The target is uroporphyrin-III C-methyltransferase from Alphaproteobacteria, possibly a single domain of the protein. Its site is a largely helical surface, edged by loops, where acidic side chains lie beside nonpolar patches. The binder is a helical miniprotein of 69 residues. All structures and outcomes here come from computation, and no affinity has been measured.

Target sequence: MPPARPPIPDTPGERIRVKRIYRAARVSDGKRILVDRLWPRGVAKDRARLFDWCKDIAPSDTLRHWFHANPDQWQDFSTRYRAELATREDLVCELAGYAQGDVVTLLYASKDEEHNNAVVLRDCLRRWLEREGKNDRPT

Starting binder: QERPLTEEDKRVLLRFLRFFVRMEEKARRGELSEEERERFEKARRRFPRGYPPRFQEFMRRALELLRRR

Predicted starting complex, target first:
Amino acid sequence: MPPARPPIPDTPGERIRVKRIYRAARVSDGKRILVDRLWPRGVAKDRARLFDWCKDIAPSDTLRHWFHANPDQWQDFSTRYRAELATREDLVCELAGYAQGDVVTLLYASKDEEHNNAVVLRDCLRRWLEREGKNDRPT
Amino acid sequence: QERPLTEEDKRVLLRFLRFFVRMEEKARRGELSEEERERFEKARRRFPRGYPPRFQEFMRRALELLRRR
Repeated sequence: MPPARPPIPDTPGERIRVKRIYRAARVSDGKRILVDRLWPRGVAKDRARLFDWCKDIAPSDTLRHWFHANPDQWQDFSTRYRAELATREDLVCELAGYAQGDVVTLLYASKDEEHNNAVVLRDCLRRWLEREGKNDRPT
Repeated sequence: QERPLTEEDKRVLLRFLRFFVRMEEKARRGELSEEERERFEKARRRFPRGYPPRFQEFMRRALELLRRR
């Protein structure tokens, strides 16, 4: 019997996952979306099983090069990438929309599974979903 | 087999559709930056694929209402 697709989690934030693209694709990954700006080395496009390559949501080239040269500055990277994401709310909303009907697995190539752009994006999407459109906060 | 749309589903989808309509209006007025135009054209081509049929039906109806202002 083929493995059953796991149930879609009830909590919208739990529908958004991160996964290194070099790990085997699984049906349970749902919508597989690559969120790196550059295509990963050694991955054939026809075998990546992507729903989409959303490279416009990836960190800018400037930010990517800076973090590559300063890998110990995770908090600064996170802050700067969140600022970039604030200018791409259309893409954030689109990805959040997909999570209402499926699992969304954000794919990345970095060897650092804890400190990478997909982790920041997942957390951003989760926070966005938890607010449920209530983003009017007095400062 | 598709699950029913929840109220949360509708709110999240409506947030995206409001951005979609806003981009349509900006495009009509020539107010999109090059970057915004490219992203919007990709979203237009992809819409409404990737959503369950019931989501697509809701989104189509909601889009009609949002455009009516």

Every change is made in the binder, and each mutant is built on and compared with the incumbent, the best design so far.

If R3Q, Y51L and F55Y are applied, predicted binding falls sharply. In the starting design, R3 hydrogen-bonds to the target's Q100 backbone, Y51 lies against its G97 and Y98, and F55 covers its Q100 and G101. Glycines leave backbone exposed, which suits flat rings, but the mutant has no reliable placement and no single change can be blamed.

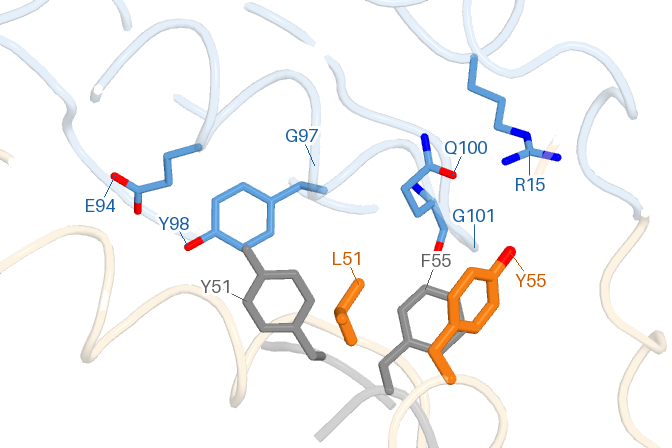
F55Y and Y51L near target G97, Y98, Q100 and G101, with old side chains gray, new ones orange and target residues blue. The close-ups each come from a single predicted structure, whose polar contacts are dashed; a bond that most other predictions lack is treated as absent in the text.

The binder with V12A and K42R is predicted to underperform the incumbent badly. K42 only grazes the target's D56, whereas V12 nestles among its A96, Q100, W128 and L129. Alanine plausibly underfills that hollow, though the mutant's position is too uncertain to tell.

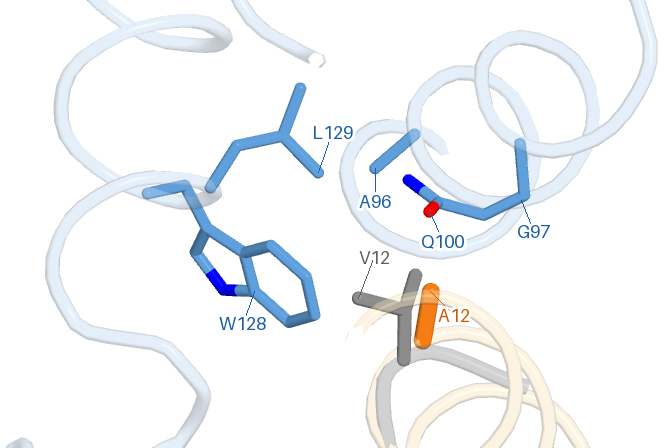
V12A laid onto the earlier pose, with target A96, Q100, W128 and L129.

Put simply, E8D with R15G makes the modelled binder stick far less tightly. E8 had touched the target's P12, and the binder's R15 had paired with target E89 while leaning on W128. Glycine offers neither contact and tends to loosen a helix. Again, no dependable arrangement emerges.

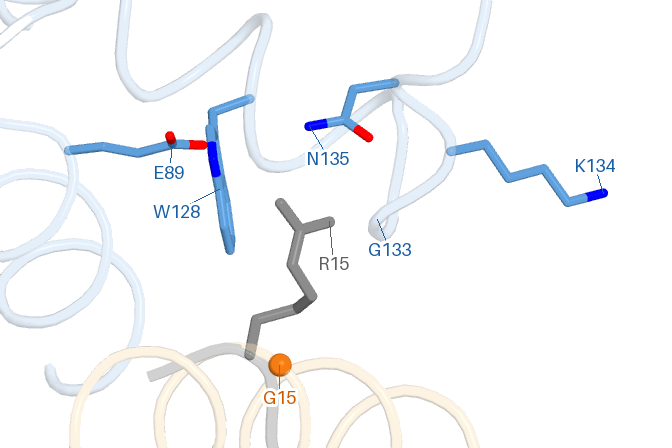
R15G laid onto the earlier pose, with target E89 and W128.

The E7P, E8L mutant is expected to bind much more avidly than the incumbent. Position 7 stays clear of the target, while L8 keeps the contact with target P12 and extends to E132 and G133. Leucine probably suits this patch better than a carboxylate, especially beside an acid, though proline may help at the start of helix 1. The binder's K42 also gains a salt bridge to target D52. Both changes are carried forward.

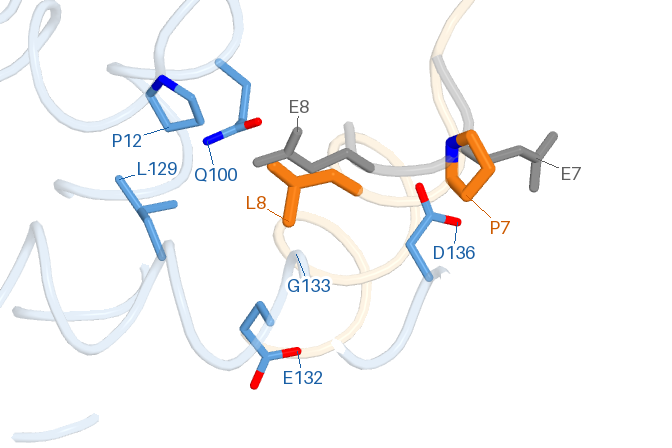
E8L and E7P with target P12, E132 and G133.

Once V12I and F19N are made, the predicted interaction is severely undermined. I12 keeps valine's neighbours. F19 had spread over the target's E89, D90 and C93, but N19 merely brushes D90, so lost nonpolar coverage is the likelier cause.

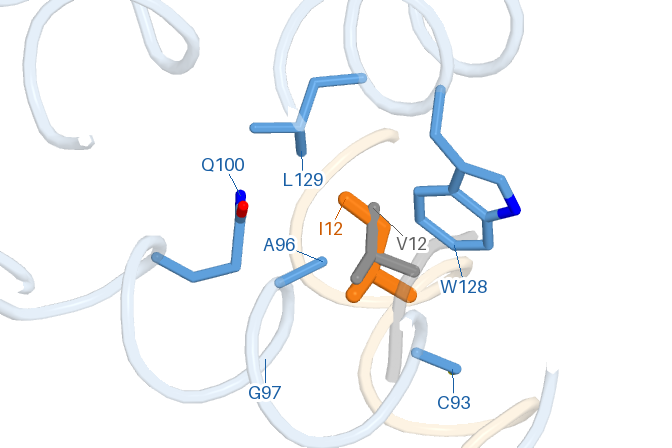
V12I with target A96, Q100 and W128.

According to the structural model, L8I with G50L greatly decreases binding. I8 leaves the target's P12 and G133 for Q100 and L129, while L50 presses against its E94, G97 and Y98, which glycine had hardly engaged. The whole binder shifts, pulling V12 off target A96 and Q100. Altered branching at 8 or added bulk at 50 could be responsible.

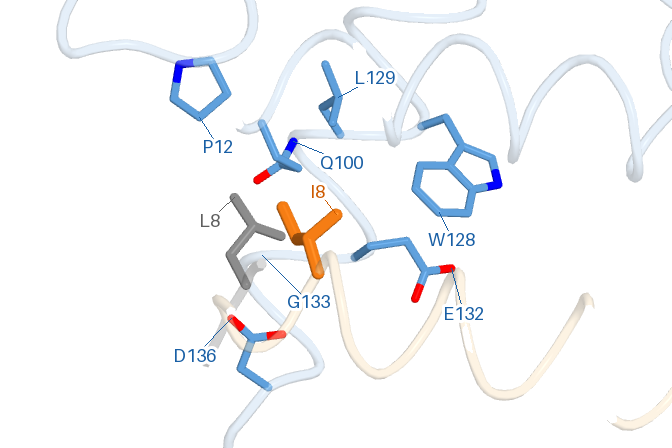
L8I with target P12, Q100, L129, E132 and G133.

If V12I, L13F and R46Y are applied, computed binding drops steeply. I12 again keeps its contacts, and F13 settles against the target's G97 and Q100. Tyrosine, however, cannot replace the salt bridge from R46 to target D52, and the binder's F16 and F19 both leave target C93. Lost charge pairing and crowding are both plausible.

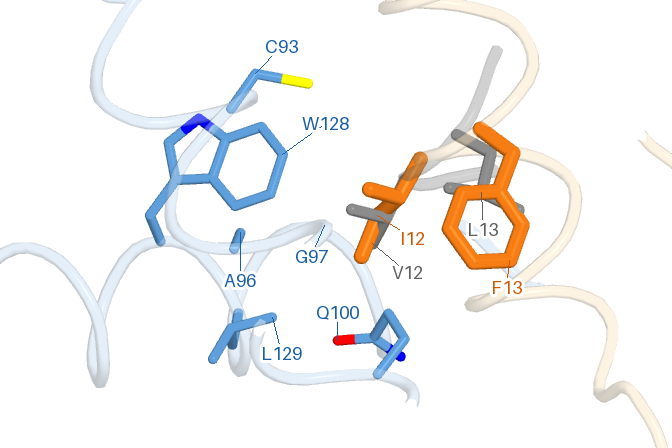
V12I and L13F with target C93, A96, G97, Q100 and W128.

The binder with D9Q, F16Y and F19V outbinds the incumbent in the prediction. Q9 hydrogen-bonds to the target's Q100 backbone, where the shorter aspartate scarcely reached. Y16 keeps target C93 and E94, and V19 keeps E89 and D90 but releases C93. The smaller valine may let helix 1 sit closer, since the binder's R22 now pairs with target E89 and its M23 meets D90. All three changes are kept, with the credit undivided.

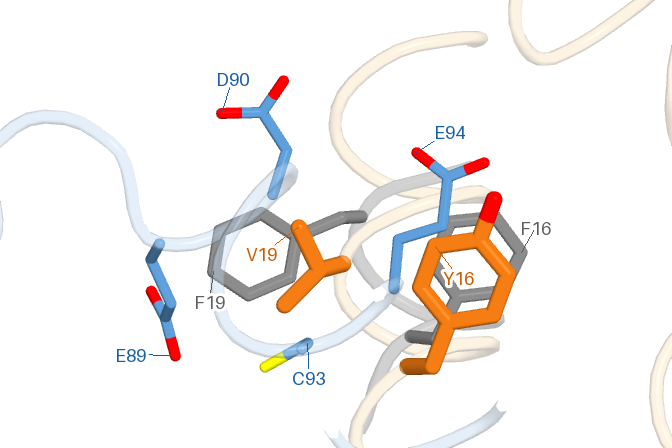
F19V and F16Y with target E89, D90, C93 and E94.

Put simply, Q1G with A62T leaves the modelled binder sticking about as before. Neither position has a lasting contact with the target, and the binder's K42 trades target D52 for another acid, D56. The incumbent stays.

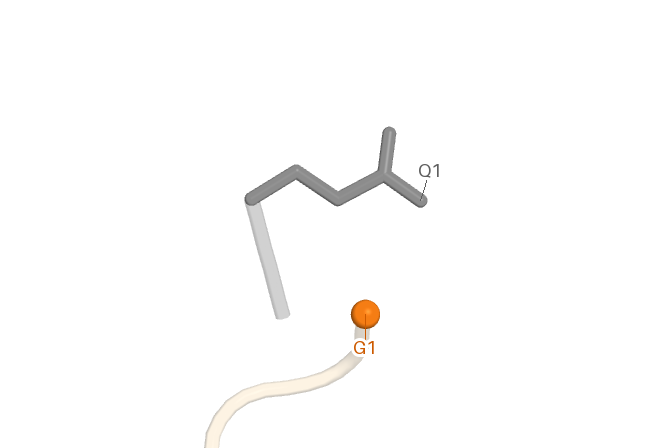
Q1G, with the old binder laid onto the new pose and no target residue close enough to draw.

The F20L, Y51F mutant is expected to bind much as the incumbent does, and is not adopted. Position 20 lies off the interface. The binder's F51 rests on target G97 and Y98 just as tyrosine did, suggesting that the hydroxyl is dispensable.

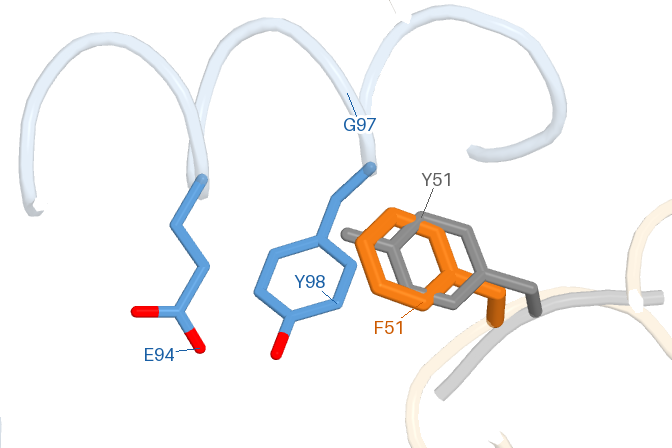
Y51F with target E94, G97 and Y98.

Once V12S and R46K are made, the computed interaction is badly weakened. S12 gains a hydrogen bond to the target's E132 but abandons A96, W128 and L129. K46 keeps the salt bridges to target D52 and E94, though it loses the hydrogen bond to Y98 and the contact with target F51. The vacated nonpolar hollow looks the larger cost.

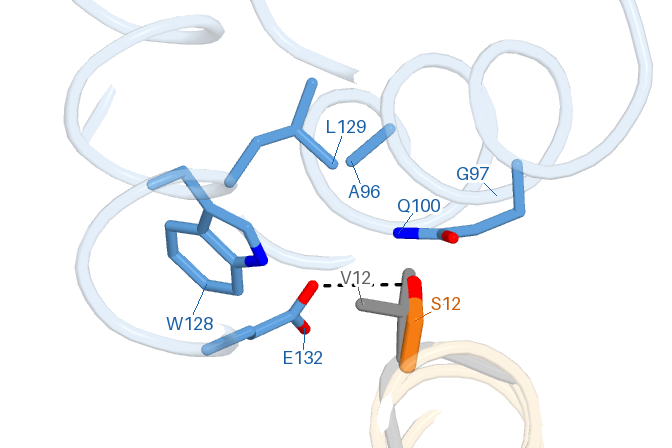
V12S with target A96, Q100, W128, L129 and E132.

According to the model, K42G with F55I leaves binding essentially unaffected. G42 gives up a salt bridge to the target's D52 and a hydrogen bond to its W53 backbone. I55 keeps target Q100 but not G101. These contacts appear expendable, and the incumbent remains.

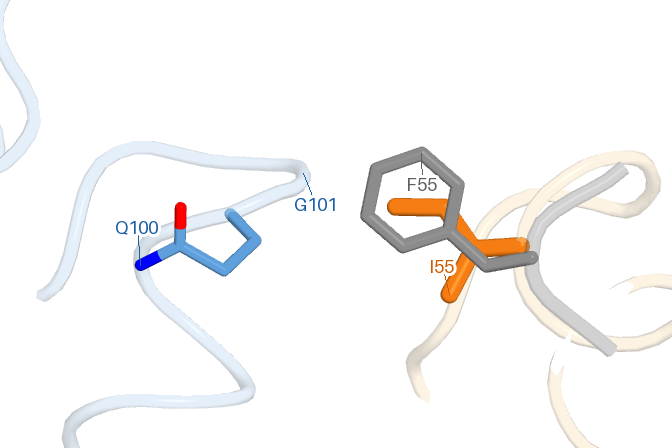
F55I with target Q100 and G101.

If Q9Y and E35H are applied, predicted binding goes far down. H35 removes a like-charge approach to the target's D56, which ought to help. Y9 hydrogen-bonds to the target's R15 but loses glutamine's bond to the Q100 backbone, and the binder's R11 leaves target N135. The ring may fit this edge poorly.

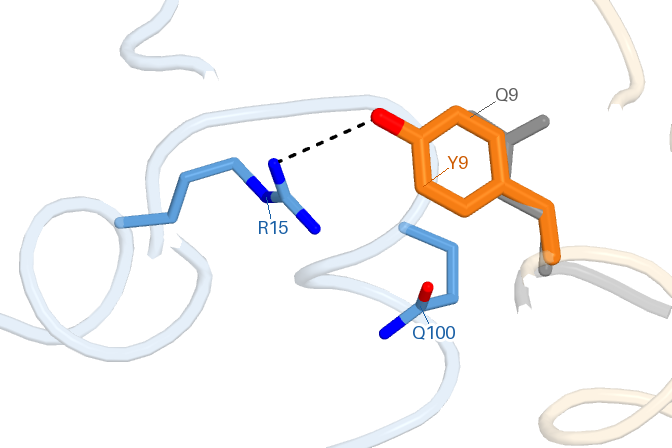
Q9Y with target R15 and Q100.

The binder with F47L and Y51F is predicted to outperform the incumbent. Position 47 makes no sustained target contact, and the ring at 51 keeps target G97 and Y98. Nearby, the binder's R49 gains a backbone hydrogen bond and close contact with the target's F51. Since Y51F brought no gain alongside F20L, L47 may act indirectly by resettling helix 2. Both changes are carried forward.

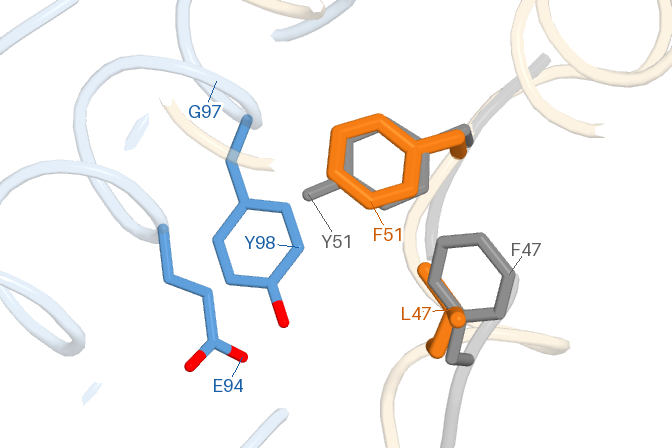
Y51F and F47L with target E94, G97 and Y98.

Put simply, Y16F with G50K makes the modelled binder stick less tightly. F16 retains the target's C93 and E94. K50 forfeits glycine's backbone hydrogen bond to target K31 and takes over target F51 from the binder's R49. As with leucine, a side chain here seems to disturb the fit at the end of helix 2.

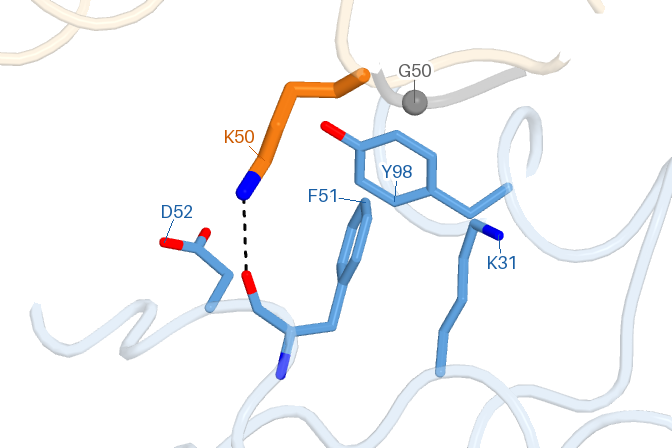
G50K with target K31, F51, D52 and Y98.

The R49E, R54Y mutant is expected to bind far less avidly than the incumbent. Position 54 stays away from the target, while E49 loses arginine's hold on target F51. A negative charge near the target's D52 is probably unwelcome too.

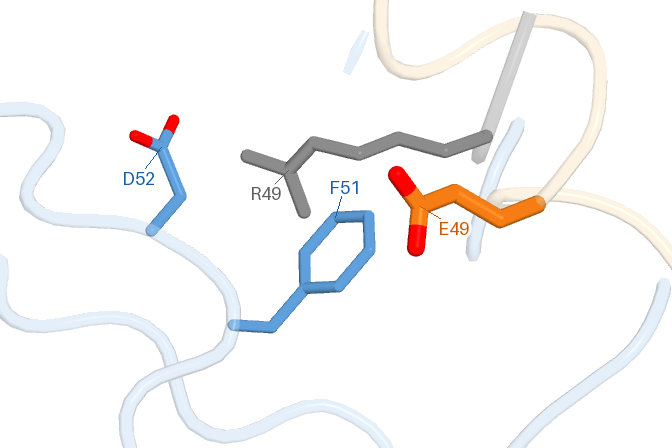
R49E with target F51 and D52.

Once R46W and P52Y are made, the predicted interaction suffers greatly. The binder's P52 had only skimmed target G101, and Y52 finds no partner. W46 touches the target's F51 but surrenders salt bridges to its D52 and E94. As with tyrosine at 46, a ring seems a poor substitute for charge, though losing proline may also loosen the loop.

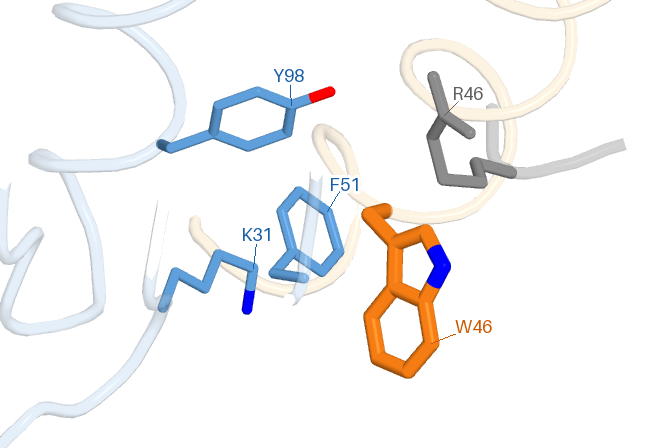
R46W, with the old binder laid onto the new pose, near target K31, F51 and Y98.

According to the model, L13E with F51Y decreases binding by a wide margin. Y51 keeps the target's G97 and Y98 and adds a hydrogen bond to its E94 backbone. E13 loses leucine's light touch on target G97, and the binder's G50 and F55 lose their contacts. Tyrosine served well at 51 earlier, so suspicion falls on the glutamate, which may unsettle the binder's own packing.

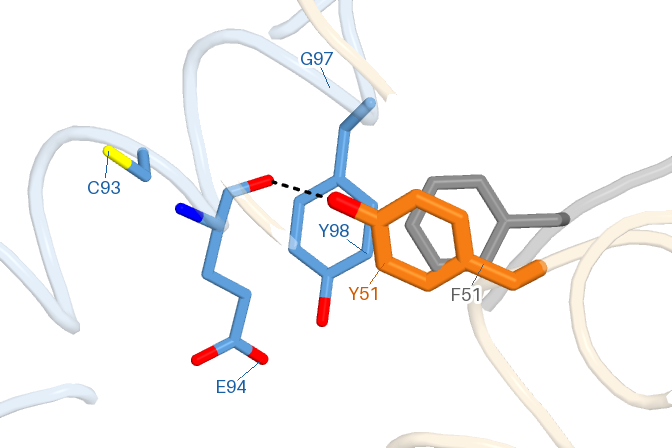
F51Y with target E94, G97 and Y98.

If V12I and Y16F are applied, predicted binding stays about flat, and the incumbent holds. I12 fills nearly the same hollow, missing only target L129, and F16 keeps target C93 and E94. This suggests that the earlier losses involving these changes came mainly from their companions.

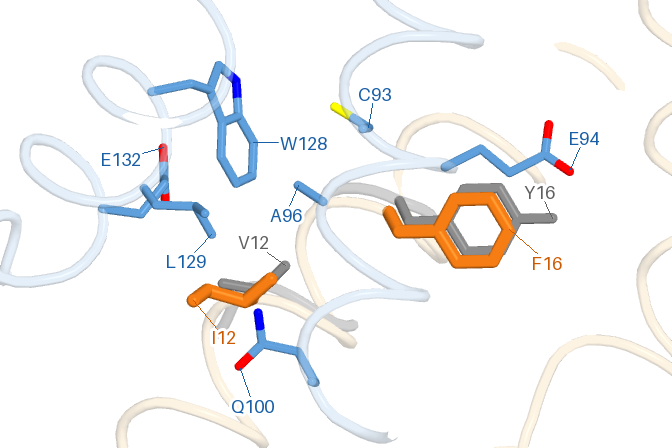
V12I and Y16F with target C93, E94, A96, Q100, W128, L129 and E132.

The best design overall carries E7P, E8L, D9Q, F16Y, F19V, F47L and Y51F. It has a confidently modelled interface and is predicted to bind far better than the starting design.

Final binder: QERPLTPLQKRVLLRYLRVFVRMEEKARRGELSEEERERFEKARRRLPRGFPPRFQEFMRRALELLRRR

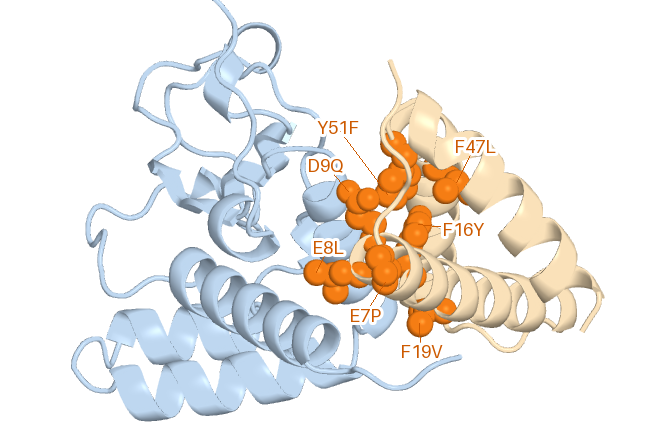
The final complex, with the target pale blue, the binder pale orange and side chains that differ from the start as orange spheres.

The predictions favor a nonpolar face on helix 1: leucine at 8 against the target's P12, valine or isoleucine at 12 in the hollow by its A96 and W128, either aromatic ring tried at 16 over its C93, and valine at 19. Glutamine at 9 reaches the target's Q100 backbone, and arginine at 15 leans on its W128. Facing the target's acids, the binder's R22, R39 and R46 supply positive charge to E89, D90, D52 and E94. Arginine at 49, glycine at 50 and a ring at 51 complete the fit around target F51, K31 and Y98, while binder positions 42 and 55 seem more forgiving.

Because changes came in groups, the cautions are inferences. The predictions disfavor small or polar residues at 12, glycine at 15, asparagine at 19, tyrosine at 9, acids at 13 or 49, rings at 46 and bulk at 50.